Interviewer: What surface does the binder cover? The target is an ABM domain-containing protein, and the binder is a 68-residue minibinder.

Target: MIYEIALLPIHPTHVDTFTHAFAEVAPLLSRAKGHVSHVLAQGIESPHQFNLIVQWQTLEDHAPGFEASEDHQVFMAHLTPYFSEEPTVYHVQGGAFETHAPTSPGGARLDDNRPTP

Starting binder: NMTKEEQIRQLRRFIRRGYAILPDYEREAAEARASGDEKEARRVERAIARMRRGLADLERKLARIIAN

Designer: A largely helical face and its adjoining loops. Target V25, V74, A77, H78, P81 and Y82 offer packing surfaces, bordered by the acidic E24, E70 and E86 and the loop histidines H11 and H14. The binder lays its first and second helices across them. All structures and binding effects here are computed, not measured.

Interviewer: In the binder's first helix, R17 forms a salt bridge with target E24 and rests on H78. What's the verdict on R17K?

Designer: Unfavourable, with much weaker predicted binding. Lysine keeps the salt bridge but loses H78, and binder I21 and R50 lose target H14 and E86, respectively. Charge alone seems insufficient: arginine's flat guanidinium group may also be needed against the histidine ring.

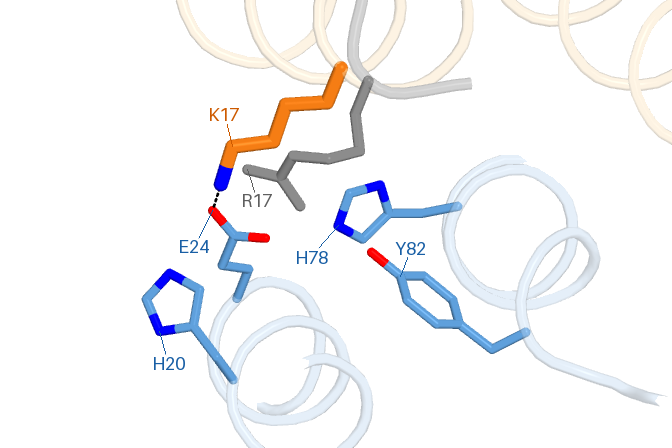
R17K near target E24, H78 and Y82, with the old side chain gray, the new one orange and target residues blue. These views use one predicted model apiece and draw its polar contacts as dashes; the description keeps to bonds found in a majority of the models.

Interviewer: Binder I21 sits against target H14, P81 and Y82. Is binding preserved, improved or reduced following I21W together with R17L?

Designer: Greatly reduced, in the prediction, and the binder has no reliable placement. Leucine cannot pair with E24, and tryptophan may crowd the space isoleucine fills, but either edit could be responsible.

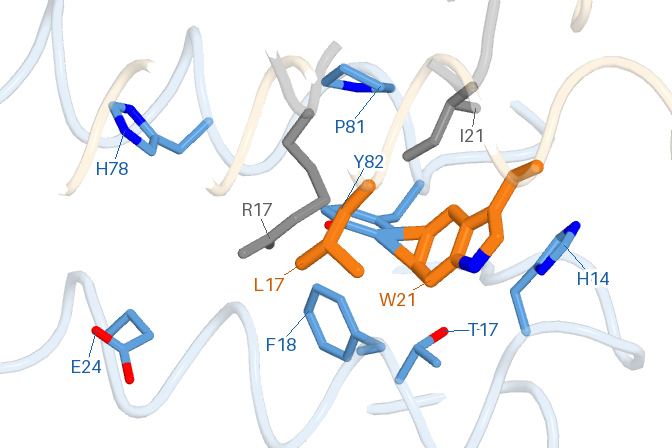
I21W and R17L beside target H14, E24, H78, P81 and Y82.

Interviewer: In the second helix, binder R50 lies against target E86. Briefly: R50N and binding?

Designer: It is predicted to impair it severely, leaving the binding position uncertain. Asparagine is short and neutral, so I infer that this acidic loop prefers a long, positive side chain.

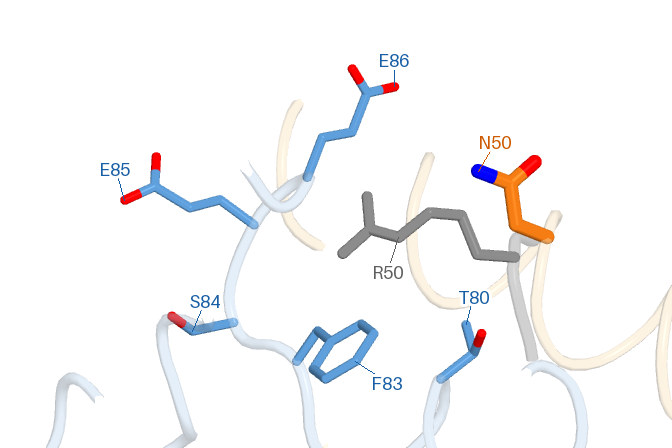
R50N beside target S84, E85 and E86.

Interviewer: Binder L11 touches target V74, and I21 meets H14, P81 and Y82. What are L11V and I21L likely to do to binding?

Designer: Likely diminish it sharply; the model finds no convincing arrangement. Valine shortens the reach and leucine moves a branch, so shape may matter beyond hydrophobicity. The starting binder remains the working design.

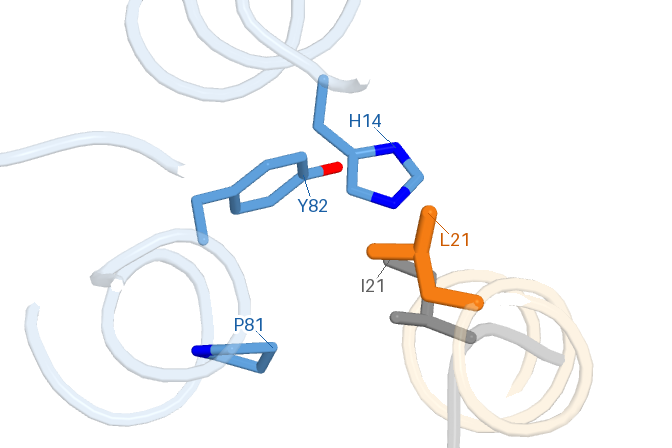
I21L beside target H14, P81 and Y82.

Interviewer: Binder R16 and A34, in the first helix, have no consistent target contact. What verdict would you give R16A with A34R?

Designer: Favourable; predicted binding goes up, and this becomes the working design. Neither new residue engages the target steadily, so the contacts don't explain the gain.

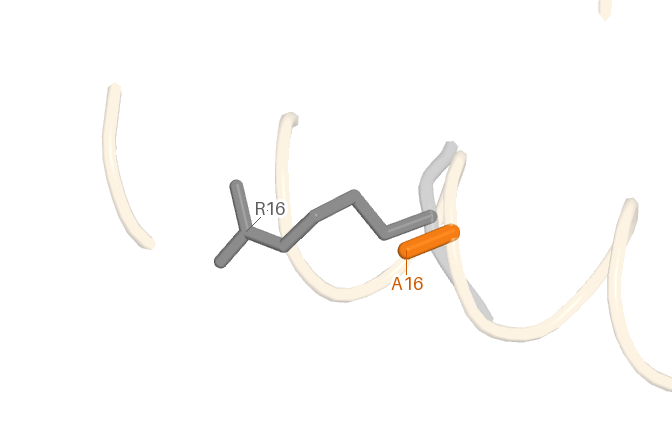
R16A, with no target residue close enough to draw.

Interviewer: In the second helix, binder M51 rests on target T80 and P81, while R64 forms a salt bridge with E70. Will the target be bound less tightly after M51L and R64Q?

Designer: Yes, far less tightly by prediction, with no trustworthy pose. Glutamine gives up the charge facing E70, and leucine may fit differently from methionine. Their effects can't be separated.

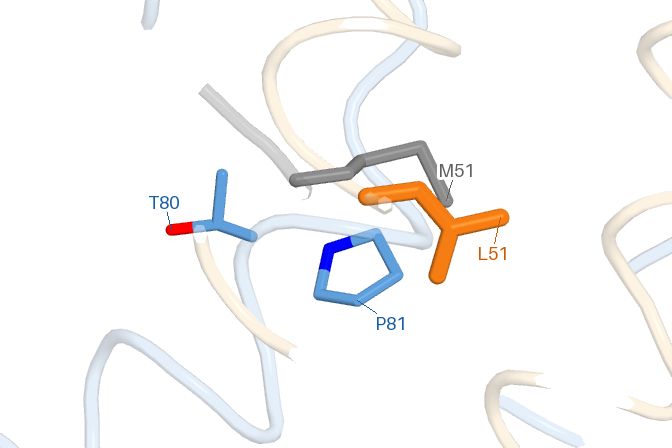
M51L beside target T80 and P81.

Interviewer: Binder D57, in the second helix, touched target Q73 at the start but has no stable contact in the working design. What's the verdict on D57F?

Designer: Favourable: predicted binding improves, and the edit is carried forward. The ring settles against target E70, Q73 and V74. Binder K61 adds packing against E70, though L11 loses V74. Phenylalanine probably helps by covering exposed helix surface while removing a negative charge near E70.

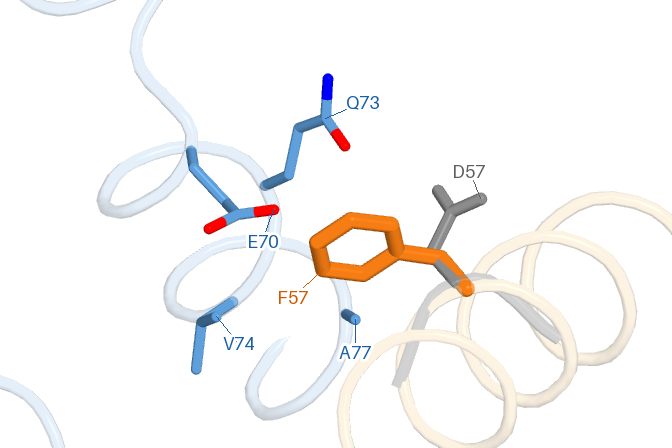
D57F beside target E70, Q73, V74 and A77.

Interviewer: Binder R17 now hydrogen-bonds to target Y82 as well as meeting E24 and H78. K61 pairs with target E70 and touches V74. Is binding preserved, improved or reduced following R17Y and K61Q?

Designer: Heavily reduced, the model says, and it can't place the binder with confidence. Both edits remove a positive partner for a glutamate. That fits the earlier losses at position 17, without isolating the cause.

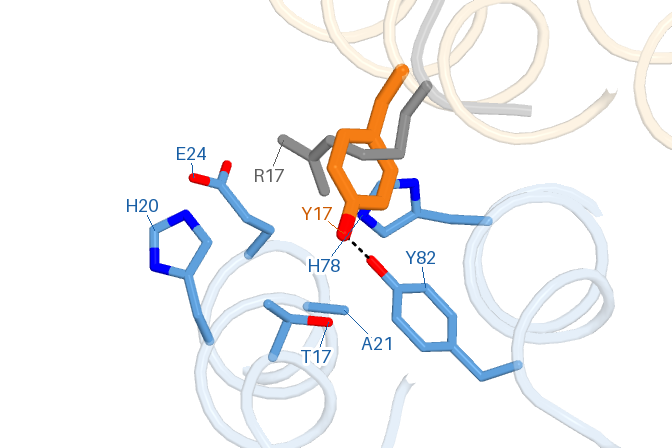
R17Y beside target E24, H78 and Y82.

Interviewer: Binder R13, in the first helix, has a salt bridge with target E24, and R50 now has one with E86. Briefly: R13N plus R50H, and binding?

Designer: They impair it, as modelled. N13 still hydrogen-bonds to E24, but H50 has no lasting contact. Binder R43, M51 and K61 also lose packing against target E85, T80 and E70, respectively. Weaker attraction to the acidic borders is a plausible reason, consistent with R50N.

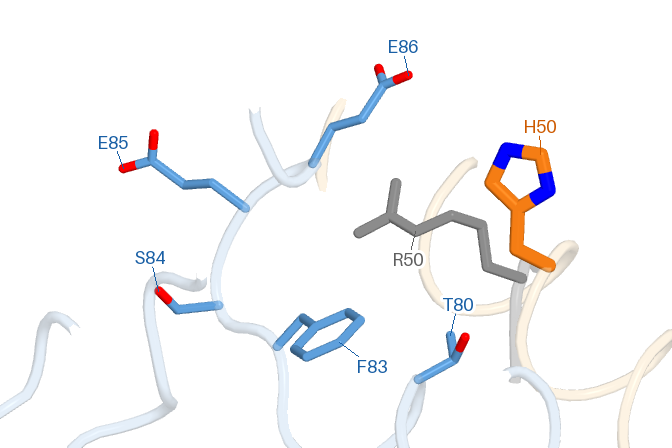
R50H beside target S84, E85 and E86.

Interviewer: Binder I65, late in the second helix, makes no regular target contact. What's I65V likely to do to binding?

Designer: Likely nothing much. Valine stays clear of the target too, which probably explains the flat prediction. The working design keeps isoleucine.

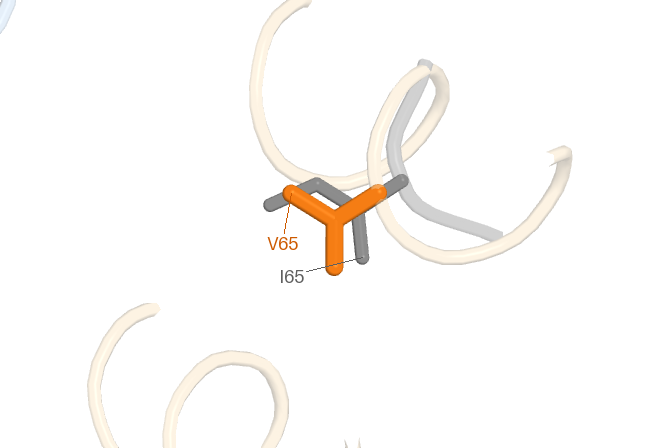
I65V, with no target residue near enough to show.

Interviewer: In the first helix, binder D24 grazes target H14, while E28 lies against H11 and hydrogen-bonds to it. What verdict would you give D24L with E28Y?

Designer: Unfavourable; predicted binding goes down a long way. Y28 keeps both interactions with H11, and L24 only brushes T13 and H14. Binder Y25, M51 and K61 lose packing against target H11, T80 and E70, respectively. The histidine loop may prefer acidic neighbours, though the contacts only partly explain the drop.

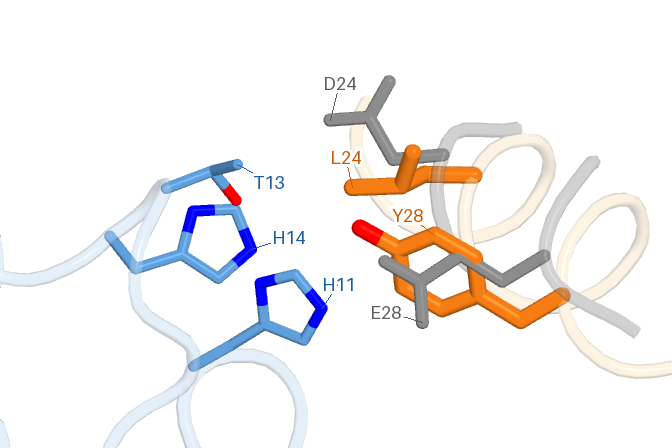
E28Y and D24L beside target H11, T13 and H14.

Interviewer: Binder M51 covers target T80 and P81, and nearby G54 scarcely reaches A77. Will the target be bound less tightly after M51I and G54A?

Designer: No, more tightly, according to the prediction, and both edits join the working design. I51 retains T80 and P81, while A54 nestles against A77 and T80. Binder R17 gains packing against target Y82, although F57 loses E70 and L58 loses V74. Alanine plausibly fills a small gap and steadies the helix, but the credit belongs to the pair.

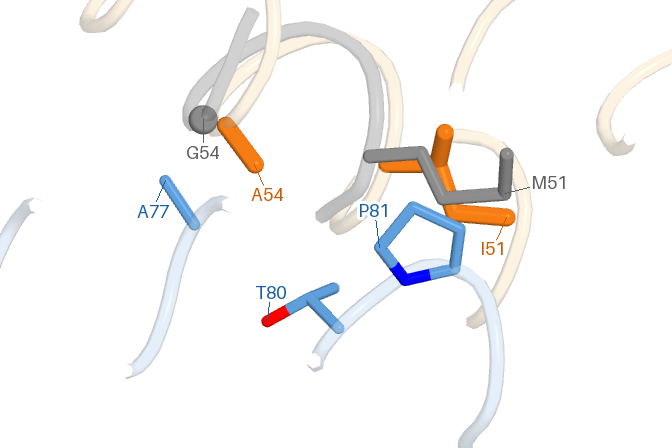
M51I and G54A beside target A77, T80 and P81.

Interviewer: Binder D24 now hydrogen-bonds to target H14, and I51 sits on T80 and P81. What's the verdict on D24P with I51R?

Designer: Unfavourable, with far weaker binding expected. P24 loses H14. R51 touches P81 and hydrogen-bonds to the backbone of P81 and F83, but leaves T80. Despite some gains elsewhere, binder R17 loses target H78 and Y82. Proline may distort the first helix, or arginine may shift the binder.

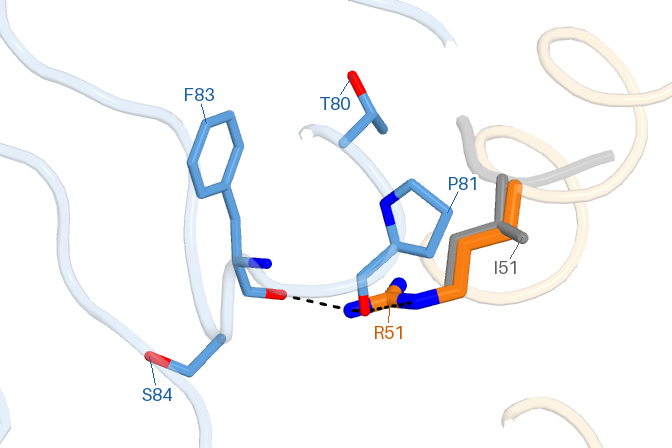
I51R beside target T80, P81, F83 and S84.

Interviewer: Binder I21 contacts target H14, P81 and Y82, while A47, in the second helix, skims F83 and S84. Is binding preserved, improved or reduced following I21V and A47Y?

Designer: Reduced, in the model. Y47 lies against T80, F83 and E85 and hydrogen-bonds to the T80 backbone, and binder R50 gains T80 and a salt bridge with E86. But V21 loses Y82, and binder R17 loses H78 and Y82. I suspect those central contacts outweigh the additions at the edge.

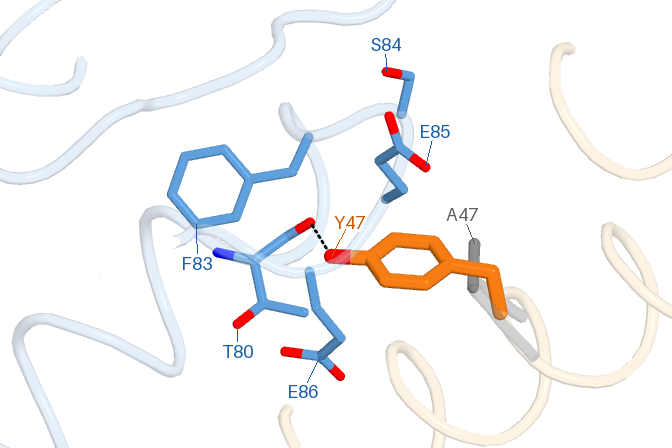
A47Y beside target T80, F83, S84 and E85.

Interviewer: Binder Y25, in the first helix, touches target H11 and P81 and hydrogen-bonds to the backbone of P81 and F83. K61 pairs with E70 and touches V74. Briefly: Y25H plus K61Y, and binding?

Designer: No real effect is predicted, so the working design stands. H25 keeps H11 and the P81 backbone bond, though binder E28 loses its packing against H11. Y61 lies over E70 and V74 without a salt bridge. Aromatic packing may substitute for charge there, or the edits may offset each other.

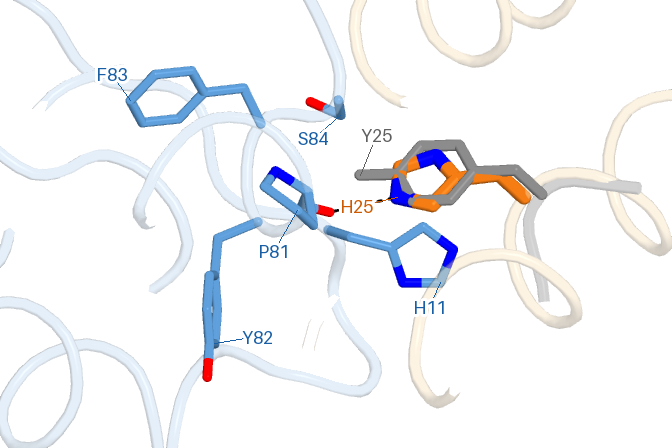
Y25H beside target H11, P81 and F83.

Interviewer: Binder D24 has its hydrogen bond to target H14, and A54 fits against A77 and T80. What are D24E and A54I likely to do to binding?

Designer: Likely diminish it greatly, with no dependable pose remaining. Isoleucine may be too bulky where glycine and alanine fit, and the longer glutamate may be poorly placed for H14.

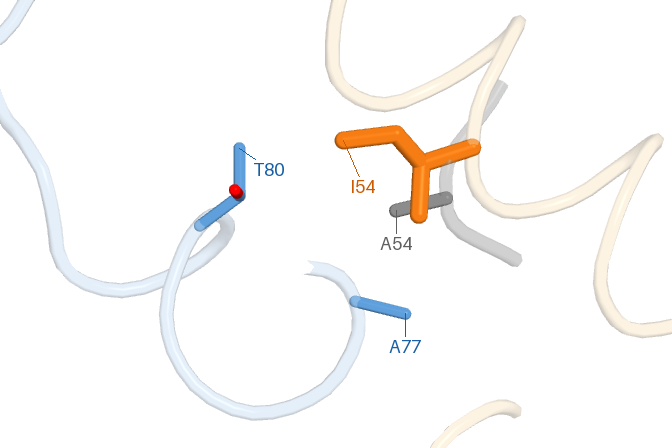
A54I beside target A77 and T80.

Interviewer: Which design comes out best overall?

Designer: The one carrying R16A, A34R, M51I, G54A and D57F. Its predicted binding is far better than the starting binder's, and its interface is modelled with confidence.

Final binder: NMTKEEQIRQLRRFIARGYAILPDYEREAAEARRSGDEKEARRVERAIARIRRALAFLERKLARIIAN

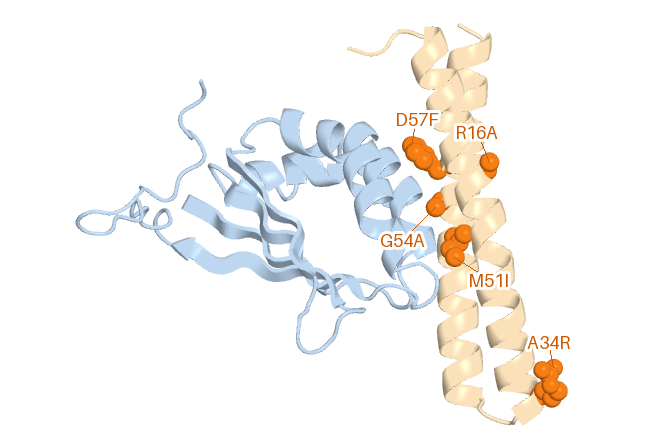
The whole final complex, with the target pale blue, the binder pale orange and side chains that differ from the start as orange spheres.

Interviewer: What does this target want from a binder?

Designer: The predictions favour a close-fitting hydrophobic middle. That means binder I21 against target H14, P81 and Y82, isoleucine at 51 with a small alanine at 54 along A77, T80 and P81, and phenylalanine at 57 over Q73, V74 and A77. Binder F14 and L58 also pack against the target's helices, though neither is varied.

Around that middle, they favour long, positive side chains facing the glutamates. The clearest cases are binder R17, reaching target E24, H78 and Y82, and R50 by E85 and E86. Binder R13 faces E24, and K61 and R64 face E70, although tyrosine at 61 is tolerated alongside Y25H. At the loops, binder D24 and E28 hydrogen-bond to target H14 and H11, and Y25 and R43 to the backbone from P81 to S84.

They argue against replacing R17, even with lysine, or shortening R50. With less certainty, because those edits come in pairs, they also disfavour reshaping I21, replacing D24, putting bulk at 54, and gaining edge contacts at the expense of target H78 and Y82.